# Fitting a Helical Minibinder to a Rieske Domain Surface

How can a binder cover exposed hydrophobic side chains while accommodating the charges right beside them? That is the problem at this site on a Rieske domain-containing protein from Ophiocordyceps, where strands and loops mix phenylalanine, leucine and valine with arginine and aspartate.

Target sequence: MNSTNNYIEPTQQMTSRTDWFCVGKASTFENLASSNRSGTETTLAGQCKAFLIPQEGQEATECTGGSVHNQVIVFAYKGRIHAMDHSCPHSSYPLSRGTVFDIEDFGVVLSAGLTCAKHGWSFDLFSGRGDRGNYRLGLWDVDLRGDEGADKEVWVKRRKAP

Starting minibinder, 93 residues: SAEEIIDKFIDFGEDFNADSSEDRKFRMETIIKLLEKLLEILEEEKKKNKDDDDDFDIKEFEKLLKELKENPSGSALREVLAFLKKFRKKLQQ

Structure prediction before any mutation:
């Protein structure tokens, strides 16, 4: 009679603890964005930061390379801080190489978009909807934390898919 | 044109529902700006056609927009949406 224990460990059950984590101060992202006021489009190169998505209990780590599929990018655009998957949902190309622009009609800014540099596909920064195919940008929720008037912390959490 | 703005508002307003408070604030601000543009256009059209038998009640629209601006809520938005959907049906006749 064999008395061997199964060696399958319970670590396979610890895959889903994802909650808010801090990626820095709002002023950091606002300062990166402030040098780029070139009208209707803004290149993200040098204007955003990428972070490795941390394991549970760990702090976010800024990164400058590596595979983009485990990274979130964060940037400021016209007074709002946005967070999203670094990887283009269509091509996996780094979205940090893309451009951000206003989506405007009737003389009113209705939304904002991001164009991926690989194939020129665009995605809405608020809904994630793409302009082509059935691809959706992987958006992250942003929460600004801190006292009124203080330089607030930027906290992010992966948004549930619709 | 006013009809195009009404169509865009209806599409945009029916998609209004976000978990993020920052996204919801942006959406509501945008909706209000769009409605203010609509009011401007309709007031200009009324100046050209005083005593027009058009059933669009600019005063009721102004009231609903003021209430939305003072208390931005889903229920206030739905009242504006319902009002403008009735007007859109009349324009399509």
């Amino acid at each position: 009679m064999n008395s061997t224990n199964n060696y399958i460990e319970p670590t396979q059950q610890m895959t889903s603890r994802t909650d808010w984590f801090c990626v820095g101060k709002a002023s950091t992202f606002e300062n990166l964005a402030s040098s780029n006021r070139s009208g209707t489009e803004t290149t993200l190169a040098g204007q955003c930061k990428a972070f490795l998505i941390p394991q549970e209990g760990q702090e976010a780590t800024e990164c400058t390379g590596g595979s983009v599929h485990n990274q979130v990018i964060v940037f400021a655009y016209k007074g709002r801080i946005h967070a999203m998957d670094h990887s283009c949902p269509h091509s996996s190309y780094p979205l940090s190489r893309g451009t951000v622009f206003d989506i405007e009609d009737f003389g009113v800014v209705l939304s904002a978009g991001l164009t991926c540099a690989k194939h020129g596909w665009s995605f809405d920064l608020f809904s994630g909807r793409g302009d082509r195919g059935n691809y959706r940008l992987g958006l992250w929720d942003v929460d600004l934390r801190g006292d009124e008037g203080a330089d607030k912390e930027v906290w992010v959490k992966r948004r549930k898919a619709p | 044109s006013a009809e195009e703005i009404i169509d865009k508002f209806i599409d945009f307003g029916e998609d209004f529902n976000a978990d993020s408070s920052e996204d919801r604030k942006f959406r509501m601000e945008t909706i209000i700006k769009l409605l203010e543009k609509l009011l401007e256009i309709l007031e200009e059209e009324k100046k050209k056609n005083k005593d027009d038998d058009d059933d669009f009640d600019i005063k009721e629209f102004e009231k609903l927009l003021k209430e939305l601006k003072e208390n931005p809520s889903g229920s206030a938005l739905r009242e504006v949406l319902a009002f403008l959907k009735k007007f859109r049906k009349k324009l399509q006749q």

All structures here are models, and every effect on binding is computed from them rather than measured. Each step makes one or two swaps in the best design so far. Swapped residues always belong to the binder.

## Where the two contact helices meet the target

Step 1. What happens on swapping Glu29 to Leu, at a helix 2 position with no consistent target contact?

Result: Predicted binding is weaker, and no reliable bound pose emerges. The contacts do not explain why.

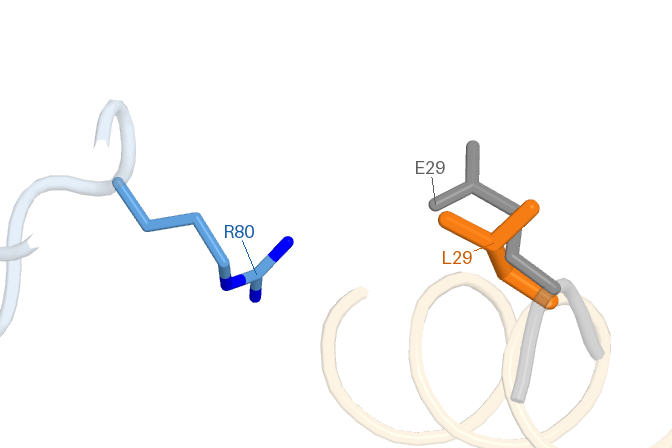
Glu29 to Leu near target Arg80, with the old side chain gray, the new one orange and the target blue. Dashes in these pictures mark polar contacts in a single prediction; the text follows the consensus of the predictions, so the two can differ.

Step 2. Glu4, on helix 1, rests against target Phe106. How does Glu4 to Phe fare?

Result: The swap is predicted to be deleterious, and the binder's placement becomes uncertain. An aromatic neighbor apparently does not guarantee that a second ring will fit.

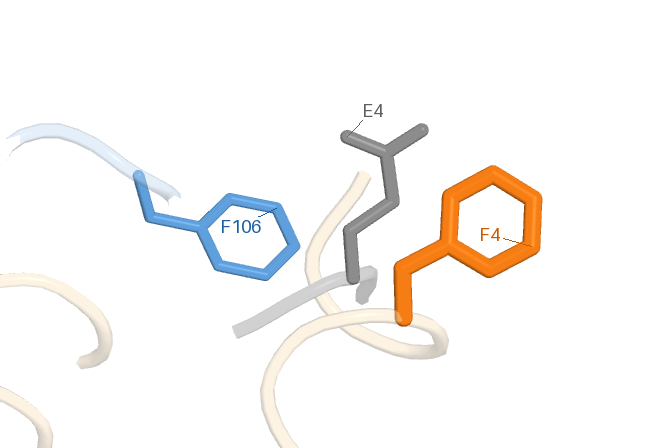
Glu4 to Phe beside target Phe106.

Step 3. Glu22, on helix 2, makes a salt bridge and a backbone hydrogen bond with target Arg80. What does Glu22 to Tyr do?

Result: Predicted binding is stronger, and Tyr22 is kept. It retains the backbone bond, packs against target Arg80, Val142 and Leu144, and hydrogen bonds to the backbone of target Ile81. Binder Asp23 now pairs with that arginine. Tyrosine probably suits this spot by covering nonpolar surface while also satisfying a polar group.

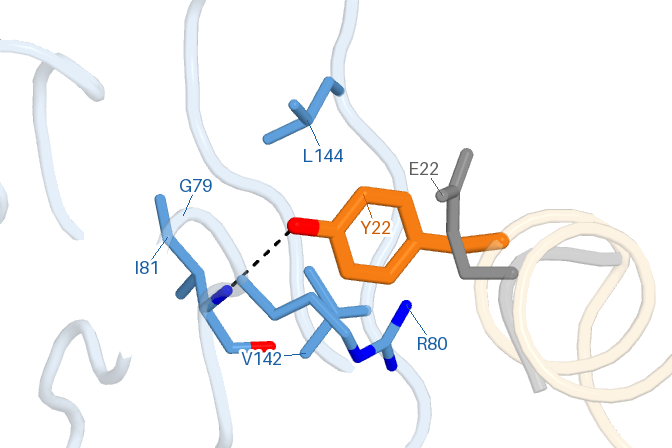
Glu22 to Tyr among target Arg80, Ile81, Val142 and Leu144.

## The arginines and the phenylalanine loops

Step 4. Asp23 forms salt bridges with target Arg80 and Arg159, close to the like charge of target Asp141. Farther along helix 2, Lys37 grazes target Phe106. What about Asp23 to Glu with Lys37 to Tyr?

Result: Predicted binding is far weaker, with no dependable pose. The longer acid may fit poorly among those charges, or the ring may crowd the target loop.

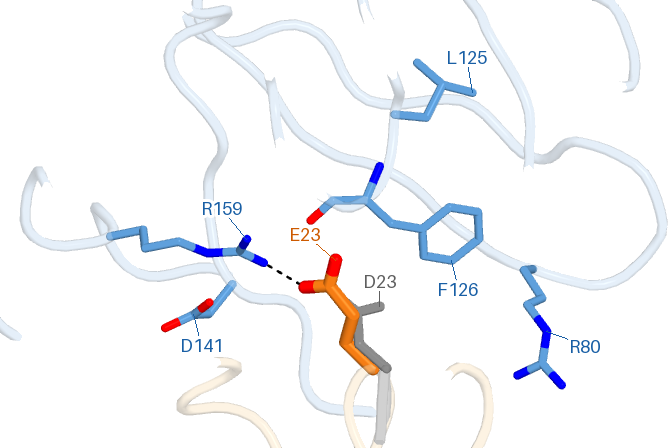
Asp23 to Glu near target Arg80, Asp141 and Arg159.

Step 5. Ile5 contacts target Phe106, and binder Arg27 lies against target Phe126. What follows from Ile5 to Ala plus Arg27 to Ala?

Result: The pair is predicted to be strongly deleterious, and the binder cannot be placed reliably. Trimming both side chains plausibly removes support from both rings.

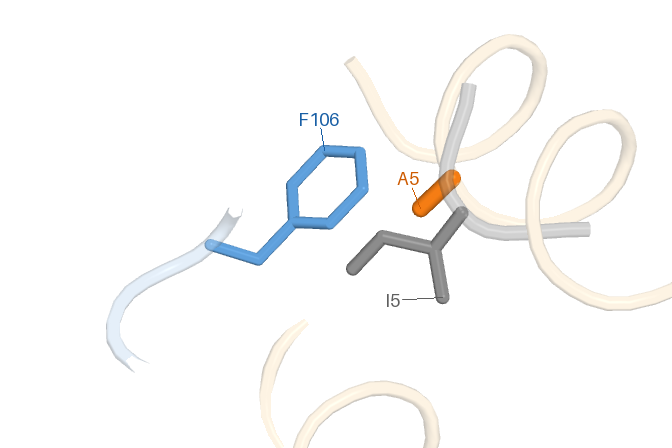
Ile5 to Ala near target Phe106, with the variant laid onto the earlier design's pose.

Step 6. Asp19, in a binder loop, has no regular partner, while Tyr22 engages target Arg80, Ile81, Val142 and Leu144. How do Asp19 to Lys and Tyr22 to Glu fare?

Result: Predicted binding is weaker. Lys19 finds no lasting contact, Glu22 keeps only the backbone bond to target Arg80, and binder Asp23 loses its bridge to that arginine. Given step 3, losing tyrosine is the likely cause.

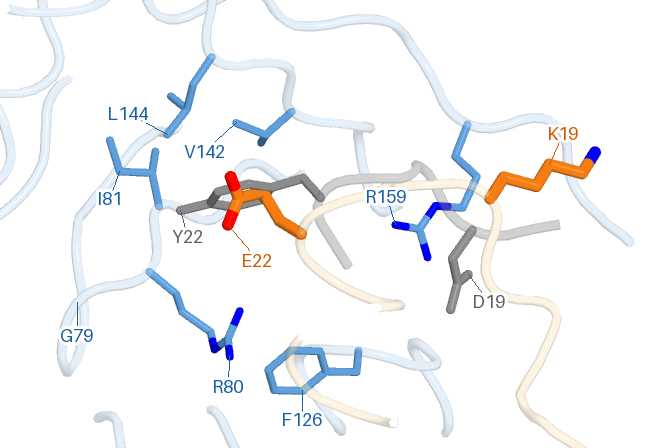
Tyr22 to Glu and Asp19 to Lys, with target Arg80, Ile81, Phe126, Val142 and Leu144.

## Around target Phe106 and Arg80

Step 7. Glu4 still leans on target Phe106. What if Glu4 to Lys reverses its charge?

Result: This is predicted to be beneficial, and Lys4 joins Tyr22 in the best design so far. It touches the same ring. A flexible, positive side chain may suit that electron-rich surface better than either an acid or a rigid phenylalanine.

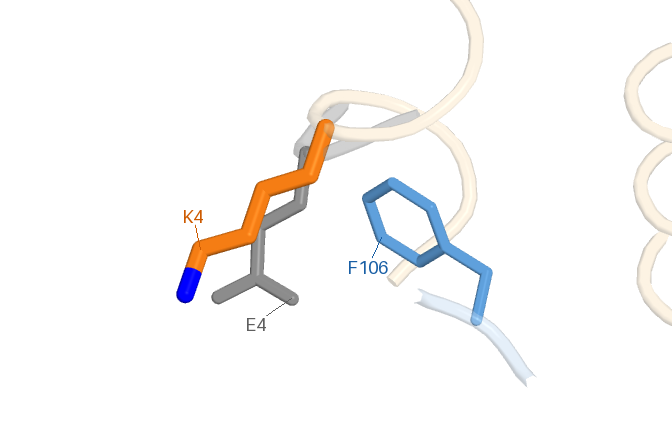
Glu4 to Lys beside target Phe106.

Step 8. Next door, Ile5 offers target Phe106 a nonpolar surface. What does Ile5 to Gln change?

Result: Predicted binding is weaker. Gln5 still meets the ring, and new contacts appear, including a salt bridge from binder Lys8 to target Asp105. However, Lys8 leaves target Leu110, and binder Lys4 leaves target Phe106. The polar amide may reseat helix 1 less favorably.

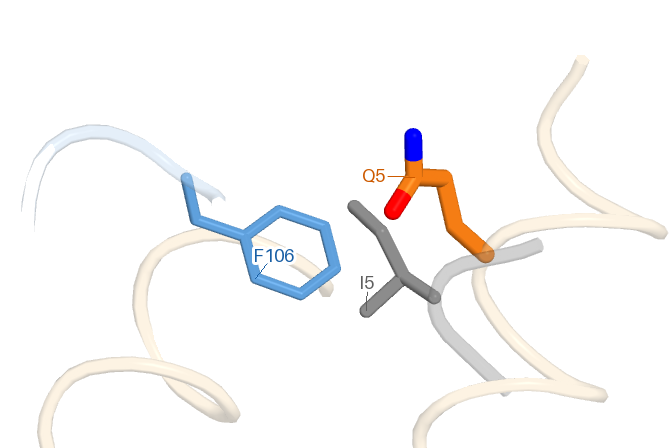
Ile5 to Gln near target Phe106, with the old binder laid onto the new pose.

Step 9. Tyr22 hydrogen bonds to target Ile81 amid its packing contacts, and Lys37 only brushes target Phe106. What comes of Tyr22 to Phe with Lys37 to Val?

Result: Predicted binding is far weaker, without a trustworthy pose. Removing the hydroxyl could cost that hydrogen bond, but valine also sits poorly in helices, so the blame cannot be assigned.

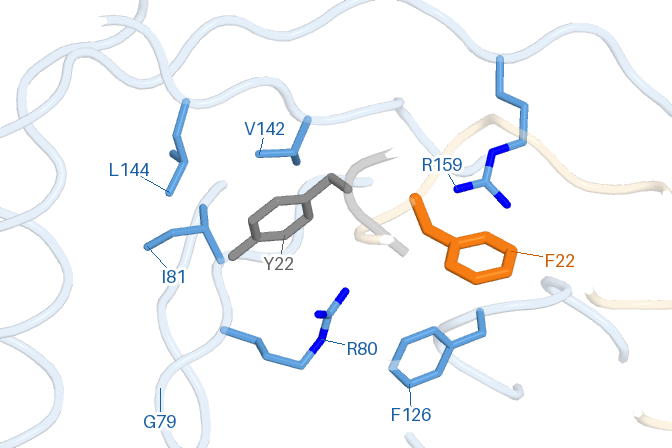
Tyr22 to Phe near target Arg80, Ile81, Val142 and Leu144, with the variant laid onto the earlier design's pose.

Step 10. How does Ile5 to Ala behave alone, shortening a side chain that sits against target Phe106?

Result: It is predicted to be deleterious. Ala5 still reaches the ring but presumably covers less of it. The loss is milder than in step 5, hinting that binder Arg27 mattered there, although position 4 has since changed.

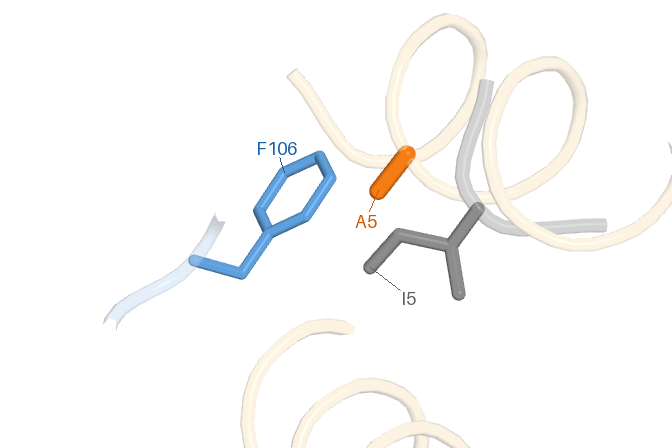
Ile5 to Ala beside target Phe106.

Step 11. Ile5 meets target Phe106, while Phe26 on helix 2 spans target Arg80 and Phe126. What about Ile5 to Val with Phe26 to Leu?

Result: Together they give weaker predicted binding. Val5 keeps its contact, but Leu26 reaches only the arginine. Binder Leu34 loses target Phe106, although binder Arg27 gains target Phe126. Either smaller side chain may leave the interface underfilled.

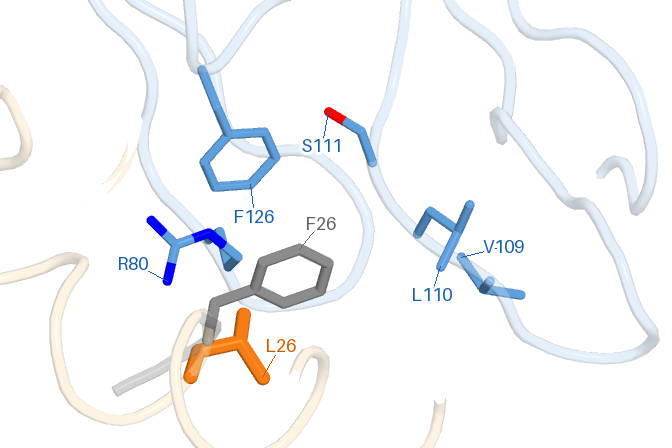
Phe26 to Leu among target Arg80, Leu110 and Phe126.

## Around target Phe126 and Leu110

Step 12. Neither Asp19 in the loop nor Asp57 on helix 3 consistently touches the target. What do Asp19 to Tyr and Asp57 to Glu bring?

Result: Predicted binding is stronger, and both swaps carry forward. Tyr19 settles against target Phe126, as does binder Arg27, which also hydrogen bonds to the backbone of target Leu110. Glu57 remains unengaged, so the new aromatic contact is a plausible explanation, though neither swap is tested alone.

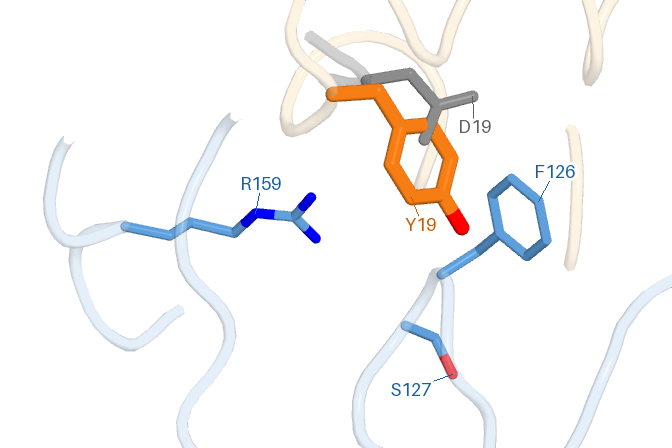
Asp19 to Tyr near target Phe126, Ser127 and Arg159.

Step 13. On helix 1, Phe12 covers target Leu110 and Ala18 just reaches target Arg159. How do Phe12 to Asp and Ala18 to Asn fare?

Result: The pair is predicted to be neutral and is not kept. Asp12 has no stable contact, and Asn18 skims target Asp141, Arg159 and Pro162. Binder Lys8 loses target Phe106, while binder Asp11 meets target Arg129, perhaps offsetting the lost packing.

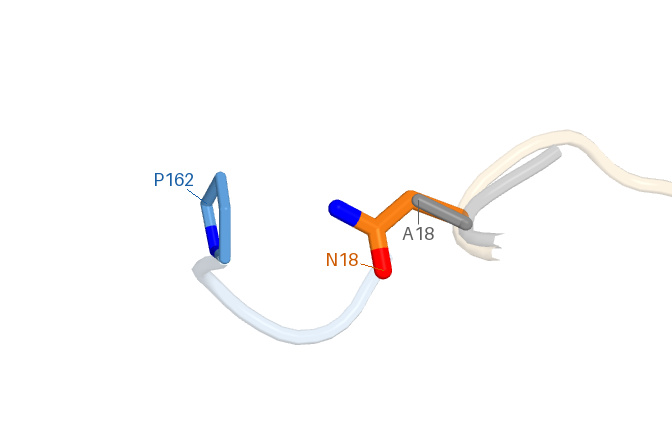
Ala18 to Asn near target Pro162.

Step 14. With Ile5 on target Phe106, and binder Phe26 on target Arg80 and Phe126, what do Ile5 to Met and Phe26 to Tyr do?

Result: Predicted binding is about the same, so the best design so far stands. Both new residues keep those partners, probably because they preserve bulk. Binder Tyr22 regains its backbone bond to target Arg80, which comes and goes between models, while binder Lys4 slips off target Phe106.

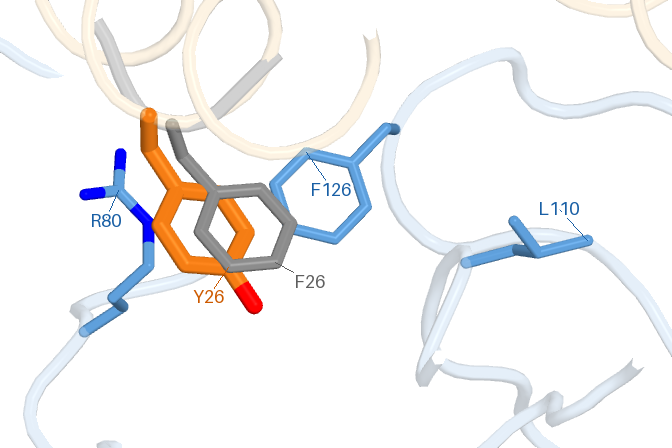
Phe26 to Tyr among target Arg80, Leu110 and Phe126.

Step 15. Phe12 lies on target Leu110, and Lys37 makes only glancing contact with target Phe106. What happens with Phe12 to Ile and Lys37 to Gln?

Result: The combination is predicted to be beneficial and is kept. Ile12 holds the leucine contact, Gln37 hydrogen bonds to the backbone of target Phe106, and binder Tyr22 recovers its backbone bond to target Arg80. The amide may help anchor the target loop, but either swap could contribute.

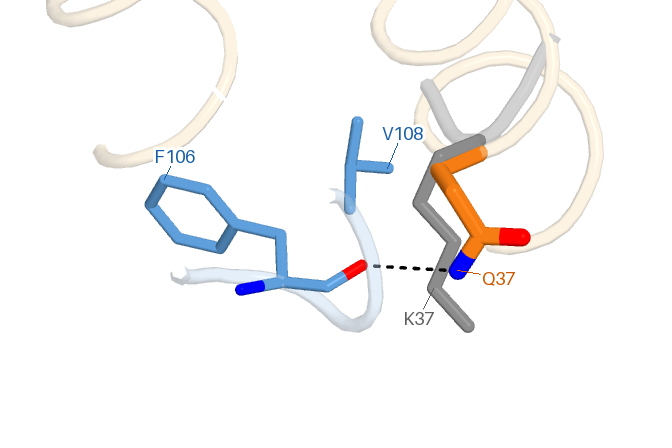
Lys37 to Gln near target Phe106 and Val108.

## The interface as a whole

The best design overall comes from step 15, with far stronger predicted binding than the start and a confidently modelled interface. It carries Glu4 to Lys, Phe12 to Ile, Asp19 to Tyr, Glu22 to Tyr, Lys37 to Gln and Asp57 to Glu.

Final sequence: SAEKIIDKFIDIGEDFNAYSSYDRKFRMETIIKLLEQLLEILEEEKKKNKDDDDDFEIKEFEKLLKELKENPSGSALREVLAFLKKFRKKLQQ

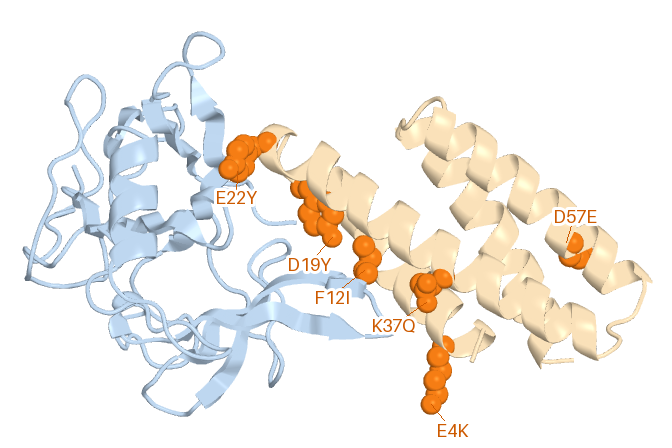
The final complex, with the target pale blue, the binder pale orange and side chains that differ from the start as orange spheres.

The predictions favor hydrophobic cover combined with hydrogen bonds to the target's backbone. The clearest preferences, each isolated by a single swap, are tyrosine at binder position 22, against target Arg80, Ile81, Val142 and Leu144, and lysine at 4, beside target Phe106. That ring also appears to want a sizable nonpolar residue at 5.

Paired swaps give more tentative support to aromatics at binder positions 19 and 26 and arginine at 27 around target Phe126, aspartate at 23 between the target's arginines, isoleucine at 12 on target Leu110, and glutamine at 37.

The predictions argue against alanine or glutamine at 5, phenylalanine at 4, glutamate at 22 and leucine at 29. Even conservative swaps at 22 and 23 deserve caution, since each was part of a pair with far weaker predicted binding.